Mutating an antibody Fv against the toxin ParE1

The antibody covers a mostly helical face of the Caulobacter toxin ParE1, where exposed hydrophobic side chains lie among acidic and basic ones. Every structure and binding effect described here is a computed prediction, and none has been measured.

Target sequence: MKPYRLSRRAKADLDDIWTYSEQRWGVEQAADYARELQATIEMIAEHPGMGQPDENLRAGYRRCASGSHVVFYRVGVRVEIIRVLHQSMNARAHLG

Starting Fv: VH: QVQLLESGAVLARPGTSVKISCKASGFDLDFTEMHWVKQRPGQGLEWIGGNLVRFNYPMYDPKFQGRVTITADTSTSTVFMELSSLRSEDTAVYYCARERKGVLAYWGQGTLVTVSS VL: DIQMTQSPSSLSASVGDRVTITCKASQDISNKLSWYQQKPEKAPKSLIYYSNYLSDGVPSRFSGSGSGTDYTLTISSLQPEDFATYYCLQGRYTINTFGGGTKVEIK

Folding the sequences together gives this model.
């Protein structure tokens, strides 16, 4: 299994998702959702081509849905997870 | 290659506490879920608890709530379980395990804790 | 709190036999069930996850089935190395629960 790397912003995104989910739905549902995100990220690391190319957003970026969120990543020596954003968010605004 | 290396056997007296460690290698501990499992001699497996390491939100079986603390130190890639107010029923092998895709996919070799007066 | 009833608690069988082990949950666990093999003085080893997917390196003579509350592990043709104790684990919610175990003895 190839390792992956979470960017600093992706780590912050995961922390925000946890805080929101735990406050809104409680720890059991937040844990289930976090496990789903982790499983998606591990599948991306094993199969980097599974996501859709997102060249319009930025060259080399790919995206893959997980629940109500979208995992943005790029493939280099290893997979780098760039952001984890809610499907309703404007990706261009949040990637800068 | 994922490896989980647990700390050595412990001999403890009733009423004291024990803290055992599980050093992880071959993966990033930060975004993982780690579990602890008890097995008394000649008995079955008993789930103690787990922890979503990044969020430090441990979850415990009610039988252990109040006596167990599961923590992690990502800088040393180590998970800990502390069990307090030890009693003879706590004599067991304690396994750490890494959860992946809904299964305890990787296991430590176990730590024997013996509680005797 | 979800209770798991695993049966039988033990069985004896011959090499080549078909062996079936069952786990019943006190409520629906939505295929969030895994199976483990444990040999004496060894850590458990995962066999099956999500009710019916084989873990890496597990021989195809092992299979899992079931849904809802009723789950089954099958060994289609028992081999000498399959002497072990088998456990199910439910993981539907935050609290996980092992079945009581099934000791399989080879005659």

Binder residues are marked HC (heavy chain) or LC (light chain), and unmarked residues belong to the target. Numbering runs sequentially along each chain and follows no antibody scheme. Each mutant is built on and compared with the working design, the best so far.

The first mutation, HC Asp30Glu, lengthens a CDR-H1 residue that only grazes Lys11. Following it, the complex shows greatly impaired predicted binding. The mutant cannot be placed reliably on the target, so there are no contacts to explain the loss.

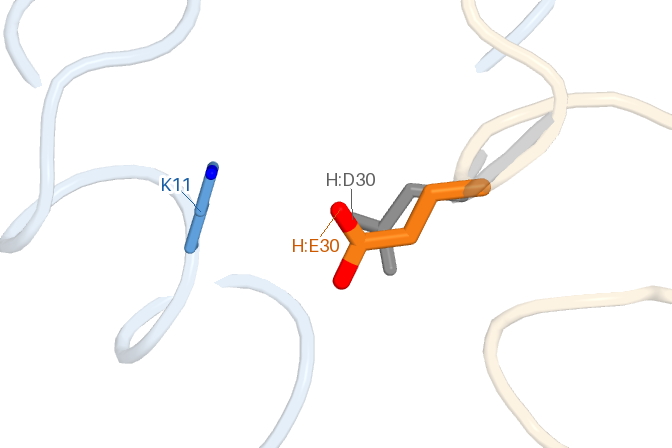
HC Asp30Glu near Lys11, with the old side chain gray, the new one orange and target residues blue. Each close-up shows one of several predicted models, with close polar atoms joined by dashes; the discussion ignores those that don't recur across predictions.

HC Thr32Gln/Tyr57Gln changes a CDR-H1 threonine that brushes Gln38 and a CDR-H2 tyrosine resting against Trp18 and Val27. Carrying both, the binder is predicted to bind far worse, and its placement is uncertain. Lost aromatic packing is a plausible cause, though neither mutation is tested alone.

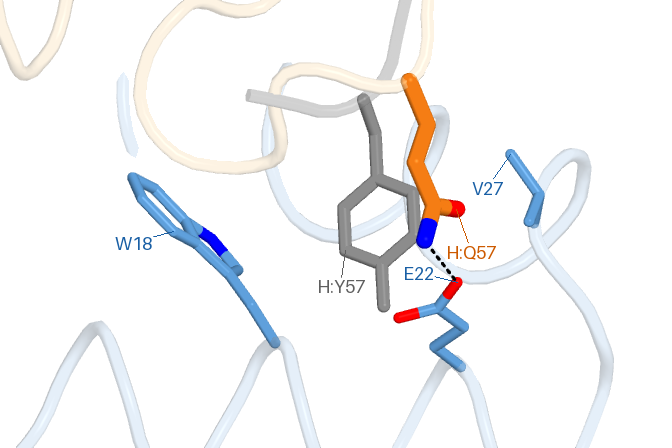
HC Tyr57Gln with Trp18, Glu22 and Val27.

HC Phe31Leu/Leu52Val shrinks two hydrophobic residues. The CDR-H1 phenylalanine lies against Leu6, Leu14, Gln38 and Ile41, and the CDR-H2 leucine against Trp18 and Ala31. Set against the working design, the mutant is computed to bind far less well. No dependable binding mode emerges, perhaps because smaller side chains fill this surface poorly.

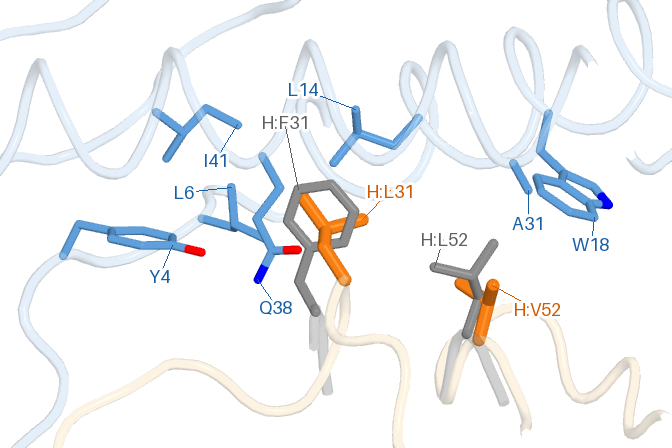
HC Phe31Leu/Leu52Val with Leu6, Leu14, Trp18, Ala31, Gln38 and Ile41.

HC Lys101Leu replaces a CDR-H3 lysine that forms a salt bridge with Glu46. This mutation strongly favors predicted binding and enters the working design. The leucine nestles against Met1, Glu42, Met43 and Glu46, and its backbone hydrogen-bonds to Glu42. The methionines and the glutamates' carbon stems probably reward nonpolar packing more than an exposed ion pair. The whole binder also shifts, gaining a salt bridge from HC Asp28 to Lys11 and losing one from HC Arg98 to Glu42, so the benefit may not be purely local.

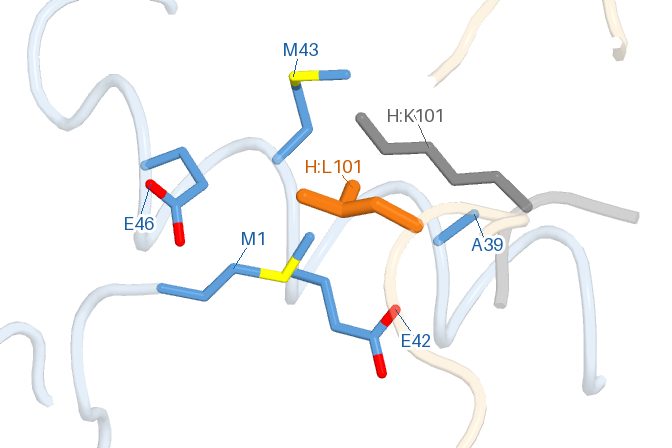
HC Lys101Leu with Met1, Ala39, Glu42, Met43 and Glu46.

HC Arg54Phe, in CDR-H2, replaces an arginine paired with Asp15. After this change, the modelled complex shows greatly impaired binding. The ring touches Lys11, Leu14 and Asp15, and nearby salt bridges rearrange. Covering the Asp15 carboxylate while removing its charge partner is probably costly.

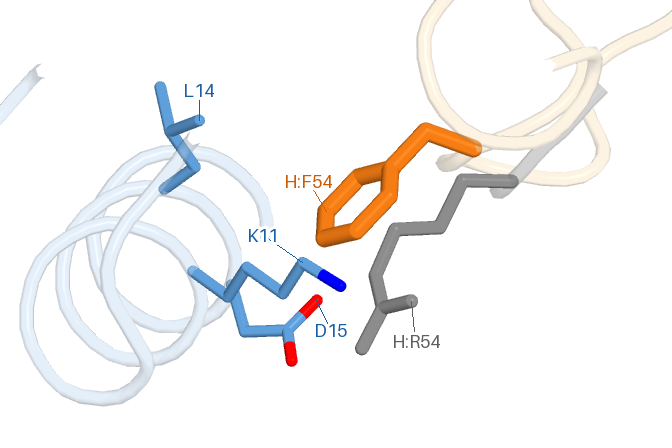
HC Arg54Phe with Lys11, Leu14 and Asp15.

HC Gly102Leu adds a side chain at a CDR-H3 position with no lasting target contact. With it, the binder is expected to bind worse than the working design. The leucine reaches Ala39, but HC Asp28 loses Lys11 and HC Leu52 loses Arg35. In this background, the new contact apparently does not repay the disturbance.

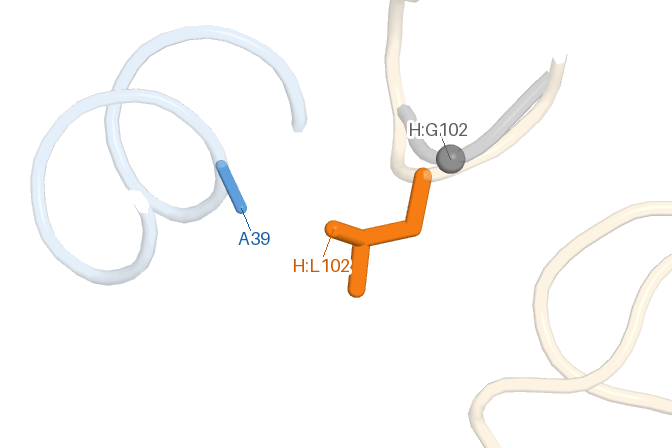
HC Gly102Leu beside Ala39.

HC Glu33Thr/LC Ile95Arg alters a CDR-H1 glutamate salt-bridged to Arg35 and a CDR-L3 isoleucine with no consistent partner on the target. Compared with the working design, its predicted binding is superior, and both mutations are carried forward. HC Thr33 hydrogen-bonds to Gln38 through backbone and side chain, while LC Arg95 forms a salt bridge with Glu28. HC Asp30 also takes over Lys11 from HC Asp28. The new polar contacts seem to outweigh the lost bridge, but the credit cannot be divided between the mutations.

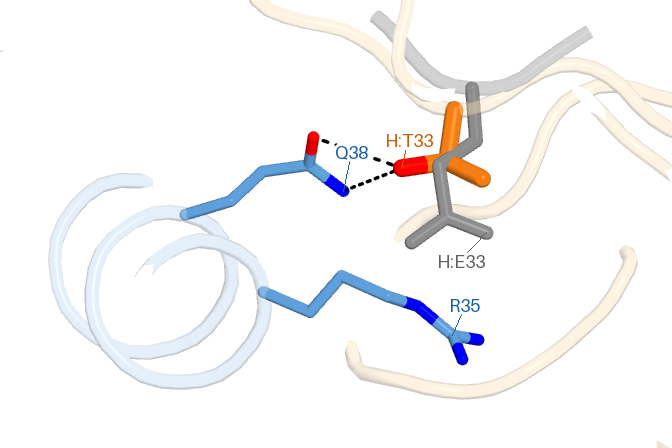
HC Glu33Thr with Arg35 and Gln38.

HC Gly102Leu/LC Thr94Ser revisits the glycine, still without steady contact, and trims a CDR-L3 threonine whose backbone hydrogen-bonds to Asp32. The pair has a roughly neutral influence on predicted binding and is not kept. The leucine meets Arg35 and Ala39, and the serine adds hydrogen bonds to Asp32 and the Glu28 backbone. HC Leu52 again loses Arg35, which may offset these gains.

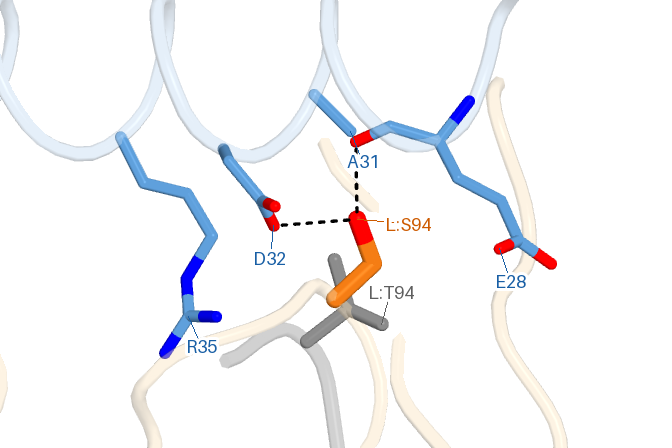
LC Thr94Ser with Glu28, Ala31, Asp32 and Arg35.

HC Phe31Leu, now alone, replaces the ring that sits among Leu6, Leu14, Leu37, Gln38 and Ile41. Following this mutation, predicted binding is impaired. The leucine retains only Leu6, and HC Thr33 loses its backbone hydrogen bond to Gln38. A broad, flat ring probably fits this patch better than a branched side chain.

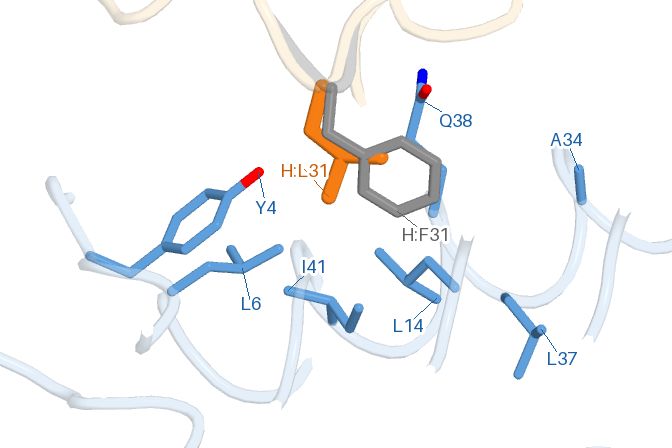
HC Phe31Leu with Leu6, Leu14, Leu37, Gln38 and Ile41.

HC Asp30Trp replaces the aspartate now paired with Lys11. Carrying it, the binder is modelled to bind worse. The indole lies against Leu6, Lys11 and Leu14, but the salt bridge is gone, HC Arg54 no longer packs against Lys11, and HC Phe55 loses Leu14. The large ring appears to compete for surface its neighbors already cover.

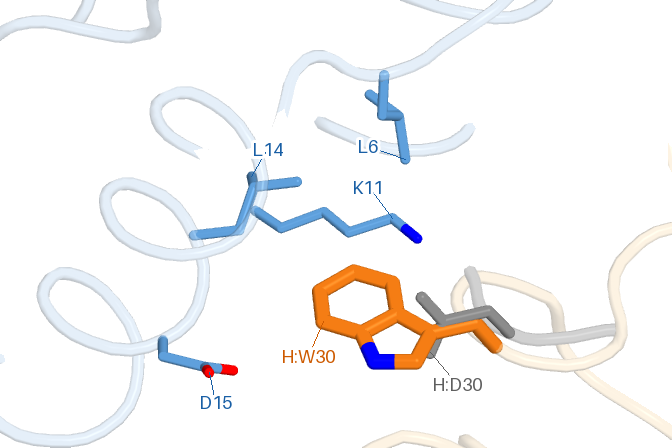
HC Asp30Trp with Leu6, Lys11, Leu14 and Asp15.

HC Arg100Leu/LC Tyr93Ser changes CDR-H3 and CDR-L3. The arginine touches Met1 and Glu42, hydrogen-bonds to the Lys2 backbone and pairs with Glu46, while the tyrosine's backbone bonds to Arg35. Set against the working design, the mutant is about indistinguishable in predicted binding and is not adopted. The leucine keeps Met1 and Glu42, and the serine keeps the backbone bond and adds a hydrogen bond to Asp32. Either the arginine's polar contacts matter little or the serine may compensate.

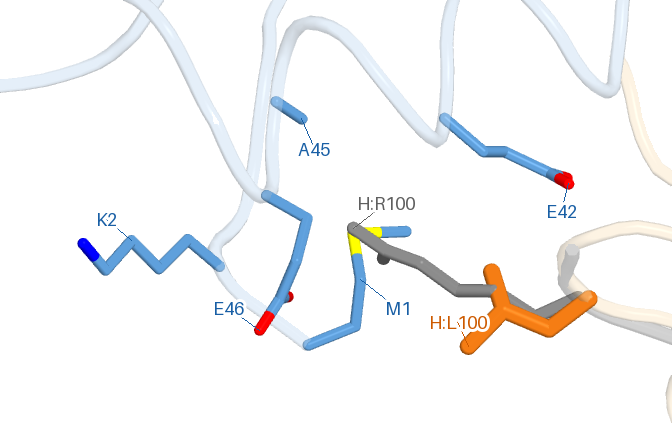
HC Arg100Leu with Met1, Lys2, Glu42 and Glu46.

HC Phe31Tyr/Arg54Tyr adds a hydroxyl to the ring in the Leu6 and Leu14 patch and replaces the arginine lying against Lys11 and paired with Asp15. Together these strongly disfavor predicted binding. HC Tyr31 holds only Leu6, HC Tyr54 hydrogen-bonds to Asp15, and HC Asp30 loses its salt bridge. The hydroxyl may suit the nonpolar patch poorly, and a neutral partner may serve Asp15 less well, but their shares are unknown.

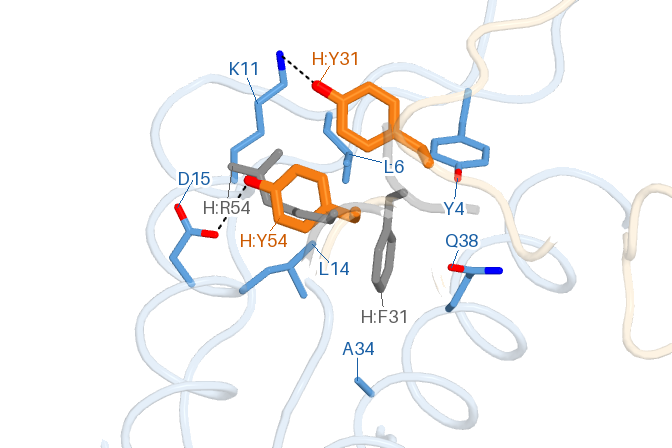
HC Phe31Tyr/Arg54Tyr with Leu6, Lys11, Leu14, Asp15 and Gln38.

HC Arg100Glu/LC Asn96Leu reverses the charge paired with Glu46 and changes a CDR-L3 asparagine that skims Arg35. Following both, the complex shows essentially unchanged predicted binding, and the working design stands. The glutamate keeps Met1 but sits near the like-charged Glu46, and the leucine remains marginal. Rearranged LC hydrogen bonds to Asp32 and Arg35 may compensate, although the Glu46 salt bridge again looks dispensable.

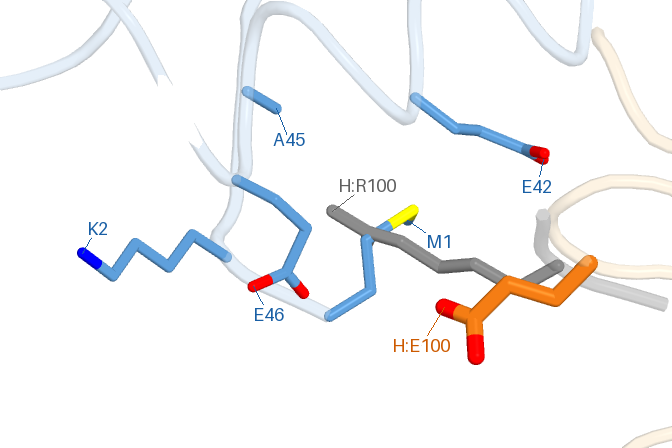
HC Arg100Glu with Met1, Lys2, Glu42 and Glu46.

LC Thr94Ser, by itself, removes a methyl group from the residue whose backbone bonds to Asp32. Its computed influence on binding is about neutral, and it is left out. The serine preserves that bond and adds another through its side chain, which probably gains little over bonding to water.

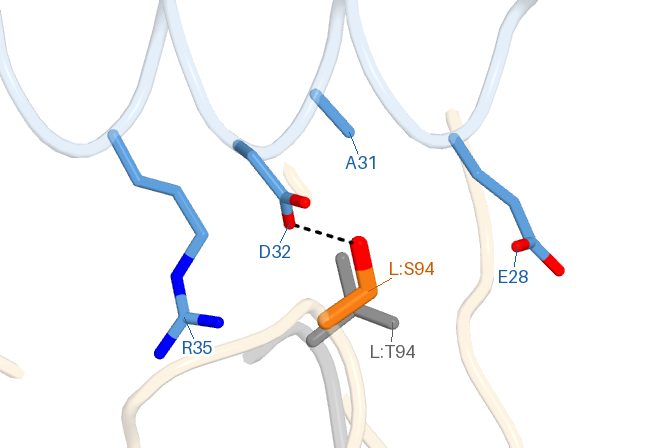
LC Thr94Ser with Glu28, Ala31, Asp32 and Arg35.

HC Phe31Leu/LC Asp56Asn removes the ring from the hydrophobic patch and neutralizes a CDR-L2 aspartate close to the like-charged Glu46. Against the working design, predicted binding is inferior. This time the leucine reaches Leu6, Leu14, Gln38 and Ile41, though not Leu37, and the asparagine just brushes Met1. Since HC Phe31Leu also loses alone, any relief of repulsion seems too small to make up for the ring.

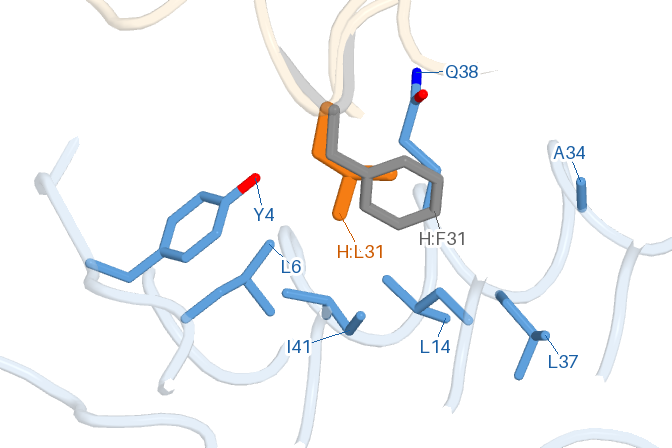
HC Phe31Leu with Leu6, Leu14, Leu37, Gln38 and Ile41.

The best design overall is HC Glu33Thr/HC Lys101Leu/LC Ile95Arg. It is predicted to bind far better than the starting Fv, with a confidently modelled interface.

Final Fv: VH: QVQLLESGAVLARPGTSVKISCKASGFDLDFTTMHWVKQRPGQGLEWIGGNLVRFNYPMYDPKFQGRVTITADTSTSTVFMELSSLRSEDTAVYYCARERLGVLAYWGQGTLVTVSS VL: DIQMTQSPSSLSASVGDRVTITCKASQDISNKLSWYQQKPEKAPKSLIYYSNYLSDGVPSRFSGSGSGTDYTLTISSLQPEDFATYYCLQGRYTRNTFGGGTKVEIK

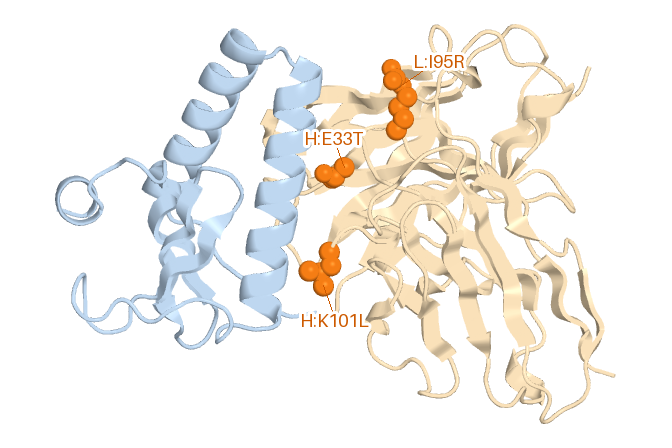
The final complex, with the target pale blue, the binder pale orange and side chains that differ from the start as orange spheres.

The predictions favor a binder that covers the nonpolar parts of this face closely. That means phenylalanine at HC 31 in the patch around Leu6 and Leu14, and leucine at HC 101 against Glu42 and Met43, the clearest single gain. HC Phe55 and HC Tyr57 cover Trp18, though neither is tested alone. Around this core, the favored design pairs HC Arg54 with Asp15 and HC Asp30 with Lys11, and benefits jointly from HC Thr33 at Gln38 and LC Arg95 at Glu28.

HC 100 appears tolerant in the combinations tried, and LC 94 accepts serine or threonine. The predictions argue against leucine at HC 31, larger residues at HC 30 and phenylalanine at HC 54, as well as tyrosines at HC 31 and HC 54 together. Leucine at HC 102 adds contact without improving predicted binding, so a new contact is best judged alongside what it displaces.